# Fitting a nanobody to a pentapeptide repeat protein

A polar protein surface poses a difficult chemical problem: its charges and hydroxyl groups are already satisfied by water, and a binder must replace whatever water it displaces. The target here was a pentapeptide repeat-containing protein from Actinomycetota. The site spanned strands and loops on which acidic and basic side chains lay among serines, threonines, glycines and a single tyrosine.

Target sequence: MTTDVTGRRFAGEDWYARELVGERFVDCELVDVDLTEATITDCAFEGTRFRNVRLNAARLERTRLTGCTFEGSSFFDATLVGCKLTGSELVGCTLLPLTVEGGDWSYVSLRQADLRRLELTEVNLEEADLTEADLTGAAIHSCRMARAVLRGVVMRGASLVGSDLAGIQLAEVDLRGVTIDLAQAALVAESLGATVV

Starting nanobody (VHH): EVQLAESGGGLVEPGGSLRLSCAASGRTSSILRMGWGRQAPGKQRELVATISSHGNTNYVDSVKGRFTISRDNAKNTVYLQMNSLKPEDTAVYYCNALYLTSSGSLEDSWGQGTQVTVSS

This is the structural model for those sequences.
């Protein structure tokens, strides 16, 4: 059963440990909503703004968060499984610690985010904007990252093994202390003007 | 829905310059990327320059260094400055926007096209 909510504003509401299943929120706004320990399964939040929302220890499964804006919101100790964050923007959010299992984060904006030691495996990050994010010690393995933006990113101690780096401006990225694989090394060499055979 | 209106095409001598512009209307806040494609006679349309909603640009090699894409956020308008034009640049140029529909799907919108002709 699908429950559609359009154009609604929820302010200051206590949704602690709430179970949301199969619900759809379109063009909504959540302000100061507490979703601590919530379970959100097979839901959709499309074009929805989250301001100062707490998702601490929440579990989101197979949930779409497309074209959303998260401002000053917290995902502390949250778990995201198979979620779609396409086109969403996260500003001033708490994102650590965060457990992520798959999902589509294409076109996501994580500018200036603190992502230290984050582990992402098999996540779609195509065209993601990570400008000036801190990825120190992060493991981004086997992710689709074509044309992602890494300008100003801090990546010391990070590993990118298995991830598709095509179209990234790698000559502008500080790779000291970063672990890459042989195919990625070829792309780095090409970004510096070498021809790789 | 996103609608696009282009202008700025014309006839120019080799080595000349043109500036194309494209105004977006409709659900412009859902636009993730804008760009310019071109279709030369007998060829498939190719996307040659793009700019993301955050200002990050990409170009195909054949135009890199000669074409510059830019945007005016206040006007929802994107521009393509084309310098050092060559006969090989002759094509119909189409504005493109990649956007999220209200159902969360990604869709492309294309403008009507504007002819650019570089005489040889």
């Amino acid at each position: 059963m699908t429950t559609d909510v359009t154009g609604r504003r929820f302010a200051g509401e206590d949704w602690y440990a709430r179970e949301l299943v199969g619900e759809r929120f379109v063009d909504c706004e959540l302000v100061d909503v507490d979703l601590t320990e919530a379970t959100i399964t097979d839901c959709a939040f499309e074009g929805t703004r989250f301001r100062n929302v707490r998702l601490n220890a929440a579990r989101l499964e197979r949930t779409r968060l497309t074209g959303c804006t998260f401002e000053g919101s917290s995902f502390f100790d949250a778990t995201l499984v198979g979620c779609k964050l396409t086109g969403s923007e996260l500003v001033g959010c708490t994102l650590l610690p965060l457990t992520v299992e798959g999902g589509d984060w294409s076109y996501v904006s994580l500018r200036q985010a603190d992502l230290r030691r984050l582990e992402l495996t098999e996540v779609n990050l195509e065209e993601a904007d990570l400008t000036e994010a801190d990825l120190t010690g992060a493991a981004i393995h086997s992710c689709r990252m074509a044309r992602a933006v890494l300008r100003g990113v801090v990546m010391r101690g990070a590993s990118l093994v298995g991830s598709d780096l095509a179209g990234i401006q790698l000559a502008e990225v500080d790779l000291r202390g970063v672990t890459i694989d042989l195919a990625q090394a070829a792309l780095v060499a090409e970004s510096l003007g070498a021809t790789v055979v | 829905e996103v609608q696009l209106a282009e202008s700025g095409g014309g006839l120019v001598e080799p080595g000349g310059s043109l500036r194309l512009s494209c105004a977006a209307s409709g659900r412009t806040s859902s636009i993730l990327r804008m760009g310019w494609g071109r279709q030369a006679p007998g060829k498939q349309r190719e996307l040659v320059a793009t700019i993301s909603s955050h200002g990050n640009t990409n170009y195909v090699d054949s135009v890199k260094g000669r074409f510059t894409i830019s945007r005016d956020n206040a006007k929802n308008t994107v521009y393509l400055q084309m310098n050092s034009l060559k006969p090989e640049d002759t094509a119909v140029y189409y504005c493109n926007a990649l956007y999220l529909t209200s159902s969360g799907s990604l869709e492309d919108s294309w403008g009507q096209g504007t002819q650019v002709t570089v005489s040889s």

The effect of each substitution was inferred from modelling, so structures and outcomes alike were computed, not measured. Residues are numbered sequentially along each chain, not by an antibody scheme. Each trial was built on and compared with the reference, meaning the best design so far, initially the starting nanobody.

## Trial 1: G104H

The binder's G104, in CDR3, lay in only faint contact with the target's E46, T66 and K84. With G104H in place, the binder was predicted to underperform the reference by a wide margin. No reliable pose emerged. Glycine needs little room and allows unusual backbone angles, and histidine may have forfeited either advantage.

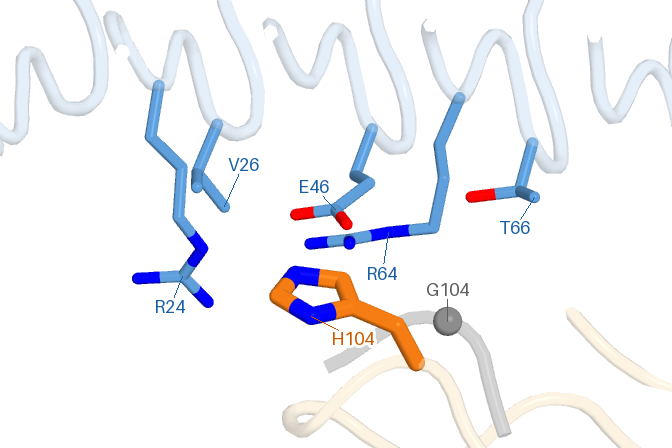
G104H near target R24, E46, R64 and T66, with the old side chain in gray, the new one in orange and target residues in blue. The close-ups each come from a single predicted structure, whose polar contacts are dashed; a bond that most other predictions lack is treated as absent in the text.

## Trial 2: L32Y

In CDR1, the binder's L32 rested against the target's G87 and Y107. The substitution L32Y was expected to weaken the complex greatly. The model could not place the variant with confidence. A rigid phenol ring may have been too large for the space that leucine occupied.

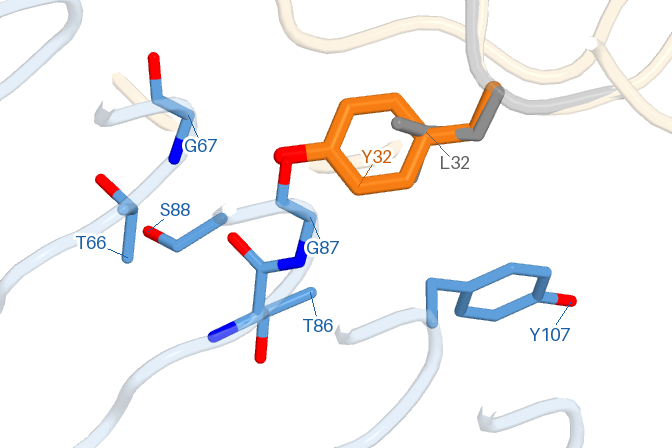
L32Y, laid onto the earlier design's pose, near target T86, G87, S88 and Y107.

## Trial 3: N56W

The binder's N56, in CDR2, hydrogen-bonded to the target's D129 and lay against V149. If N56W was made, binding was likely to be far poorer. There was no dependable pose to inspect, but a bulky indole would probably struggle to reproduce the bond made by a compact amide.

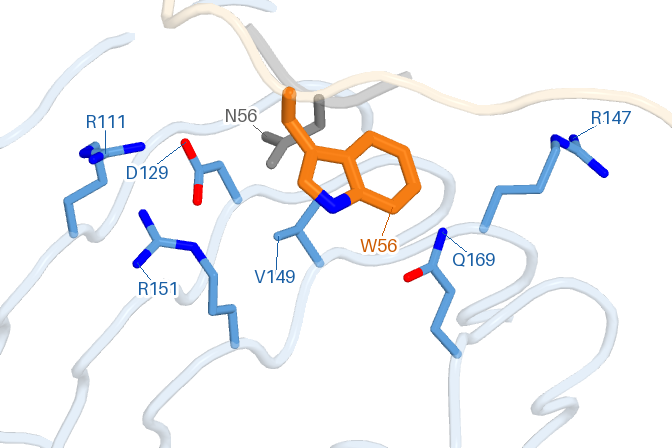
N56W near target D129, R147, V149 and R151.

## Trial 4: N56Y

N56Y put a smaller aromatic group in place of the same binder asparagine, the partner of target D129 and V149. Predicted binding went down. Y56 still packed against V149 but made no hydrogen bond to D129. Taken with the tryptophan result, this suggested that aromatic surface could not pay for losing the polar contact.

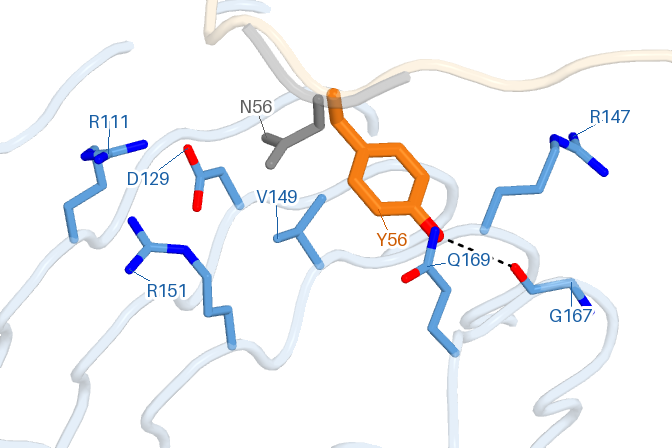
N56Y near target D129, R147, V149 and R151.

## Trial 5: L32E

L32E introduced a carboxylate where the binder's leucine met target G87 and Y107. As a result, predicted affinity decreased sharply, and no trustworthy pose was found. Burying a charge in a nonpolar contact is costly. Since tyrosine had also fared badly, the position seemed to depend on both the shape and the hydrophobicity of leucine.

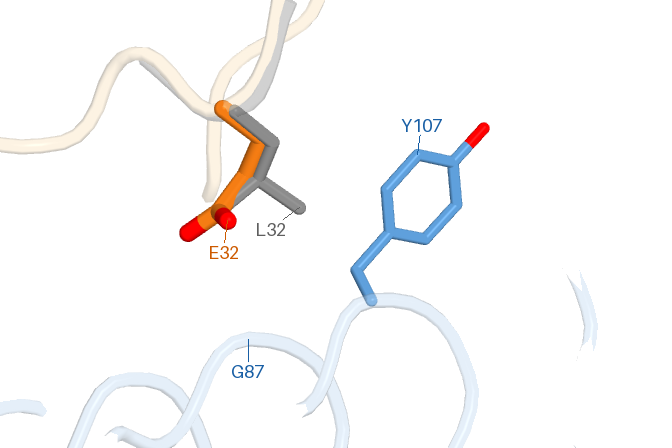
L32E, laid onto the earlier design's pose, near target G87 and Y107.

## Trial 6: R33Y

The binder's R33, in CDR1, formed a salt bridge with the target's E127 and a hydrogen bond with Y107. Carrying R33Y, the binder fell far behind the reference in the prediction. Its placement was uncertain. Tyrosine can hydrogen-bond but cannot balance a carboxylate's charge, so loss of the salt bridge was a likely cause.

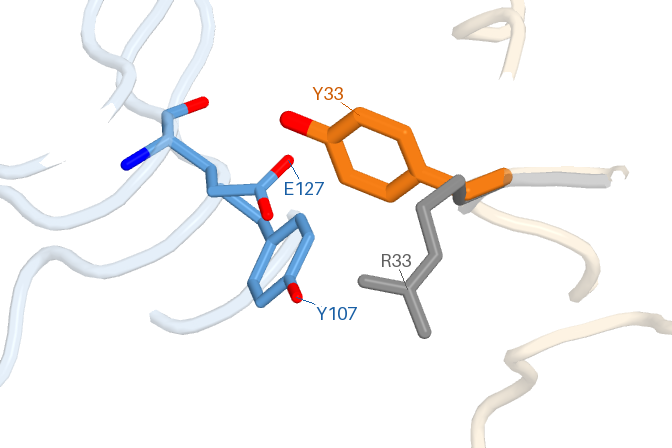
R33Y, laid onto the earlier design's pose, near target Y107 and E127.

## Trial 7: R33K

R33K exchanged that arginine, bonded to target E127 and Y107, for another basic residue. The substitution was expected to strengthen the complex. K33 kept the salt bridge with E127 but not the hydrogen bond to Y107, suggesting that charge was the more important feature. The contacts did not explain why lysine surpassed arginine. This variant became the reference.

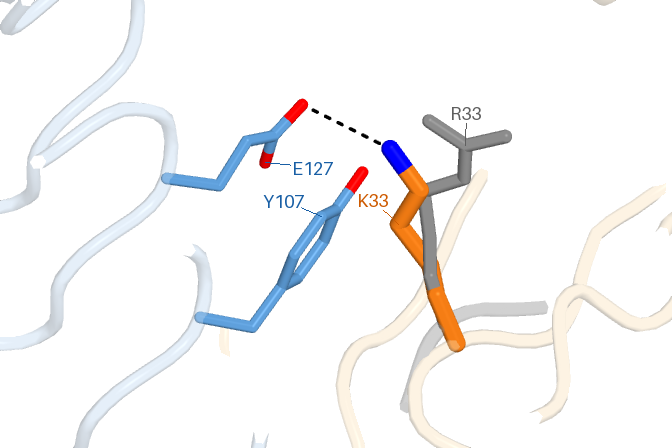
R33K near target Y107 and E127.

## Trial 8: G104D

In the new reference, the backbone of the binder's G104 hydrogen-bonded to target K84. With G104D, binding was likely to be poorer. The aspartate kept that bond, formed salt bridges with target R64 and K84, and packed against and hydrogen-bonded to T66. However, it also approached the like-charged E46, and the binder's L106 lost its packing on target T86. Repulsion may have offset the gains, although the histidine result hinted that a side chain here was a burden in itself.

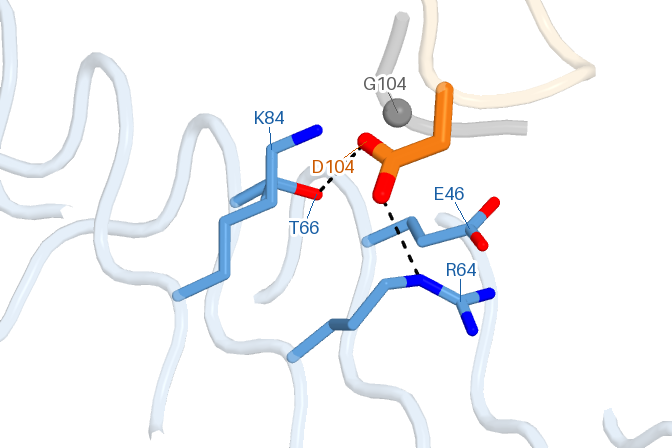
G104D among target E46, R64, T66 and K84.

## Trial 9: H54Y, S103E and L106Y

The binder's H54, in CDR2, hydrogen-bonded to target E89 and packed against R111. In CDR3, S103 grazed target R24, E46 and R64, while L106 lay on T86 and Y107. With H54Y, S103E and L106Y together, predicted binding dropped steeply. No credible pose remained, and the loss could not be assigned to any one substitution.

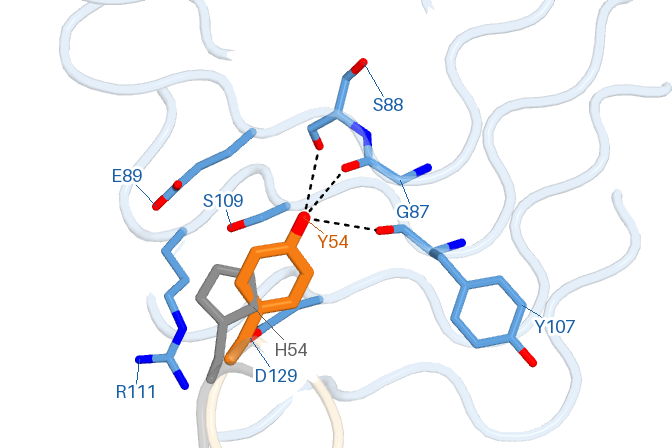
H54Y near target E89, Y107, S109, R111 and D129.

## Trial 10: L32F, H54K and S103G

These substitutions replaced the binder's L32, against target G87 and Y107; H54, against E89 and R111; and S103, at the fringe of R24, E46 and R64. As a result, computed affinity decreased greatly, again without a convincing pose. L32F was a plausible suspect, given the earlier results at that position, but its effect was not isolated.

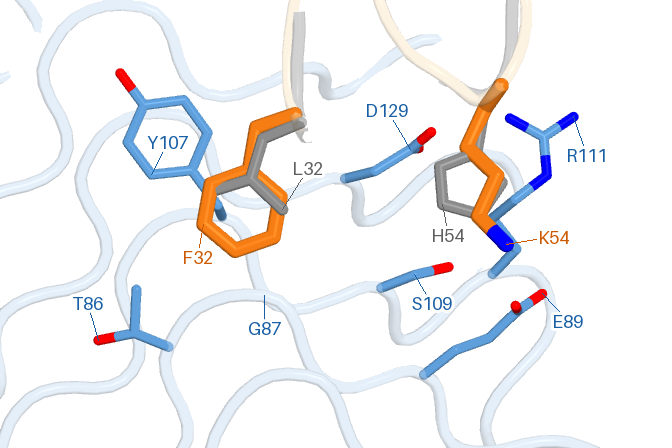
H54K and L32F, laid onto the earlier design's pose, near target G87, E89, Y107 and R111.

## Trial 11: S53I

The binder's S53, in CDR2, had no persistent contact with the target. With S53I in place, the binder was predicted to underperform the reference. I53 only brushed target Y107, while its neighbor H54 left R111 for Y107 and S109. The binder also lost the K33 salt bridge to E127 and the L32 contact with G87. The branched side chain apparently shifted the interface while adding little of its own.

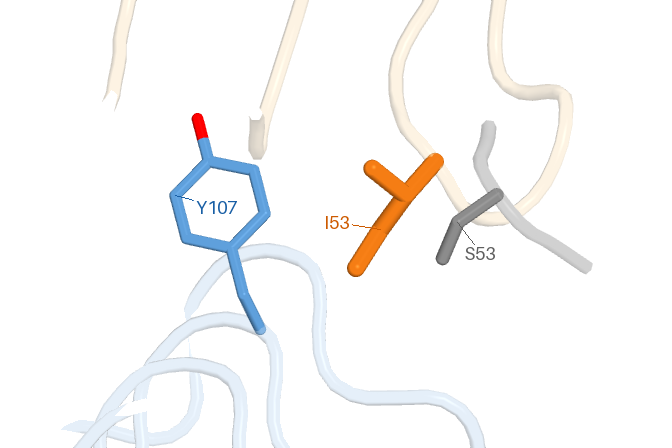
S53I beside target Y107.

## Trial 12: S53I, H54W and N58H

Three CDR2 residues changed together: S53, with no lasting target contact; H54, which met target E89 and R111; and N58, which skimmed target Q169. The combination of S53I, H54W and N58H was expected to strengthen the complex.

W54 spread across target S88, E89, S109 and D129. It hydrogen-bonded to the backbone of Y107, and its own backbone bonded to R111. H58 packed against target R147, while I53 lightly touched G87. The binder's K33 gained packing and a hydrogen bond with Y107, though L32 lost its packing on G87 and L106 on T86. The broad indole, with its NH donor, plausibly suited this polar patch, but the gain belonged to the set. All three substitutions entered the reference, including S53I, which had been unfavorable alone.

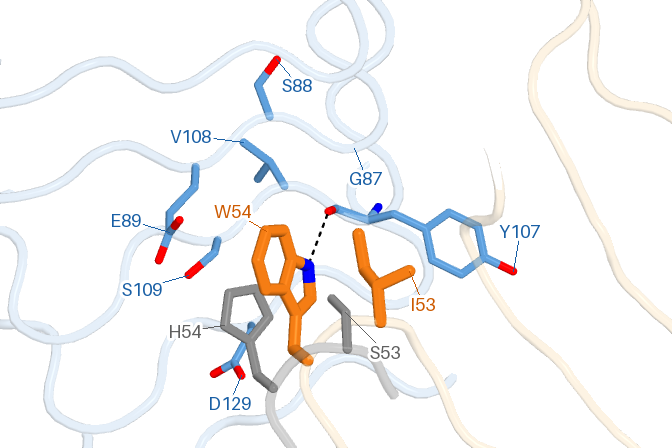
H54W and S53I near target S88, E89, Y107, S109 and D129.

## Trial 13: L106K

By now the binder's L106 made only marginal contact with target T86. If L106K was made, binding was likely to be better. K106 formed a salt bridge with the target's D104 and a hydrogen bond with the target's S106, and the binder's L32 gained packing on T86. A long, flexible cation had apparently reached polar partners that leucine could not use. The substitution was carried forward.

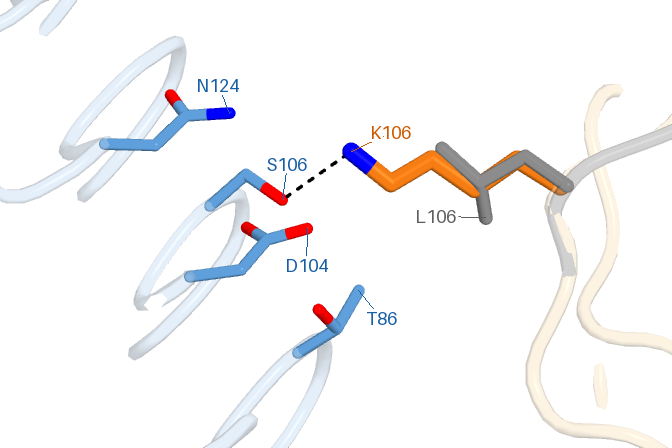
L106K near target T86, D104, S106 and N124.

## Trial 14: W54Y

The binder's W54 covered target S88, E89, S109 and D129 and made hydrogen bonds with Y107 and R111. With W54Y, predicted binding went down markedly. Y54 bonded to the backbones of target Y107 and S109 and packed against V108, S109 and D129. It lacked the S88, E89 and R111 contacts, and the binder's L32 lost T86. Aromatic character alone thus seemed insufficient without the indole's breadth.

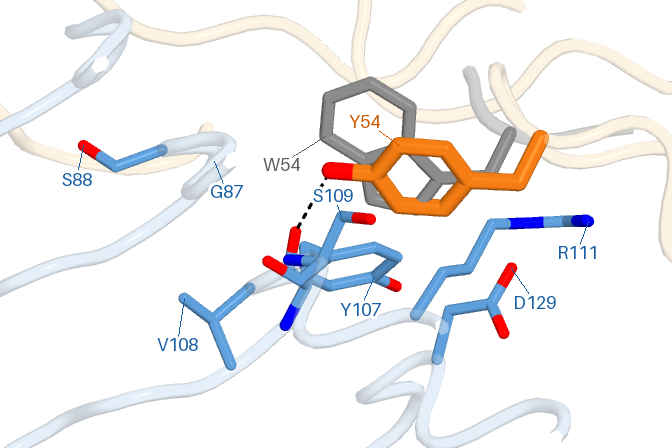
W54Y near target S88, Y107, V108, S109 and D129.

## Trial 15: W54Y, H58Y and L98I

Here the binder's W54, on the patch around target S109, was replaced along with H58, against target R147, and the CDR3 residue L98, against target Y107. As a result of W54Y, H58Y and L98I, modelled affinity decreased substantially.

Y54 packed only on E89 and S109, and Y58 and I98 scarcely reached their predecessors' partners. Binder N56 gained a bond to target R151, and K106 settled on T86 and Y107. However, the K106 salt bridge, the K33 bond to Y107 and the L32 contact with T86 disappeared. W54Y alone had caused a large loss, so the other two substitutions could not be judged separately.

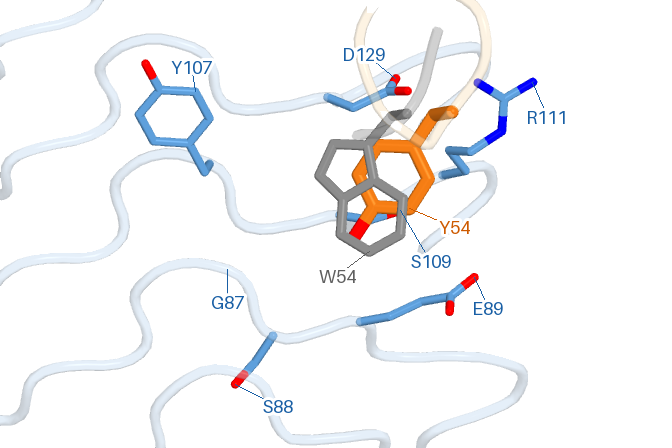
W54Y near target S88, E89, Y107, S109 and D129.

## Trial 16: W54T

W54T put a small hydroxyl-bearing residue where the binder's indole spanned target S88, E89, S109 and D129. With it, the binder was predicted to fall far short of the reference. T54 retained only packing on D129, and the binder's N56 lost its hydrogen bond to that residue. Tryptophan therefore appeared both to cover the patch and to help position a neighbor.

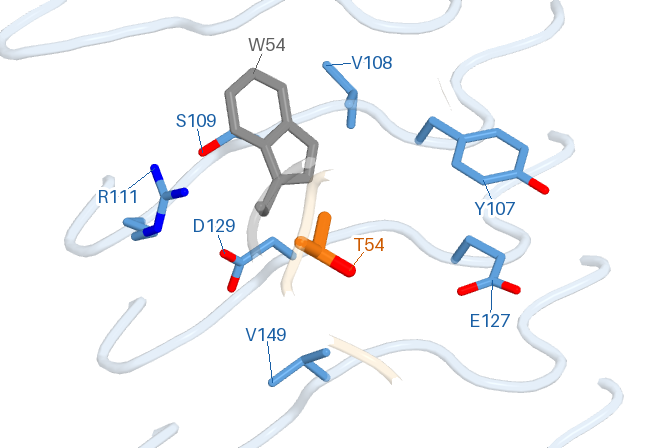
W54T near target Y107, S109, R111 and D129.

## The resulting design

The best design overall came from trial 13 and carried R33K, S53I, H54W, N58H and L106K. It was predicted to bind far better than the starting nanobody, and its interface was modelled with confidence.

Final sequence: EVQLAESGGGLVEPGGSLRLSCAASGRTSSILKMGWGRQAPGKQRELVATISIWGNTHYVDSVKGRFTISRDNAKNTVYLQMNSLKPEDTAVYYCNALYLTSSGSKEDSWGQGTQVTVSS

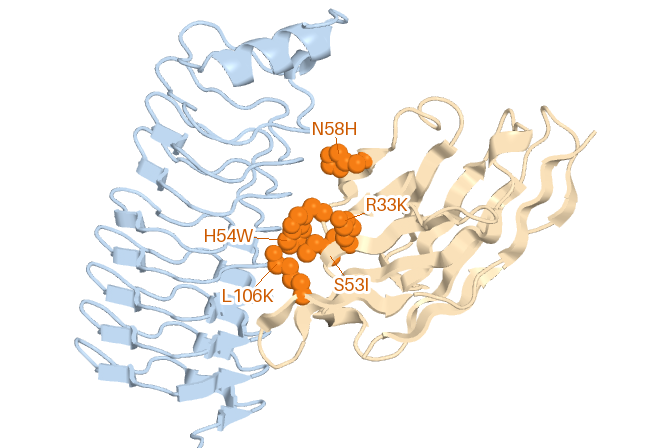
The whole final complex, with the target in pale blue, the binder in pale orange and side chains that differ from the start as orange spheres.

## What the target asked of a binder

The predictions favored a broad tryptophan at binder position 54, flanked by two lysines: K33 paired with target E127, despite lying near the like-charged R147, and K106 paired with target D104. They also favored a compact amide at binder position 56 for target D129, leucine at 32 against target T86 and Y107, and glycine at 104, bonded through its backbone to target K84. The binder's L98 and L100 supplied further packing on target Y107, T66 and T86, though neither was tested alone, and I53 and H58 were supported only in combination with W54.

The predictions disfavored aromatic residues at binder positions 32, 33 and 56, an acid at 32, histidine or aspartate at 104, and tyrosine or threonine in place of W54. On this surface, extra contacts were not enough: the favored side chains matched the available space and the neighboring charges.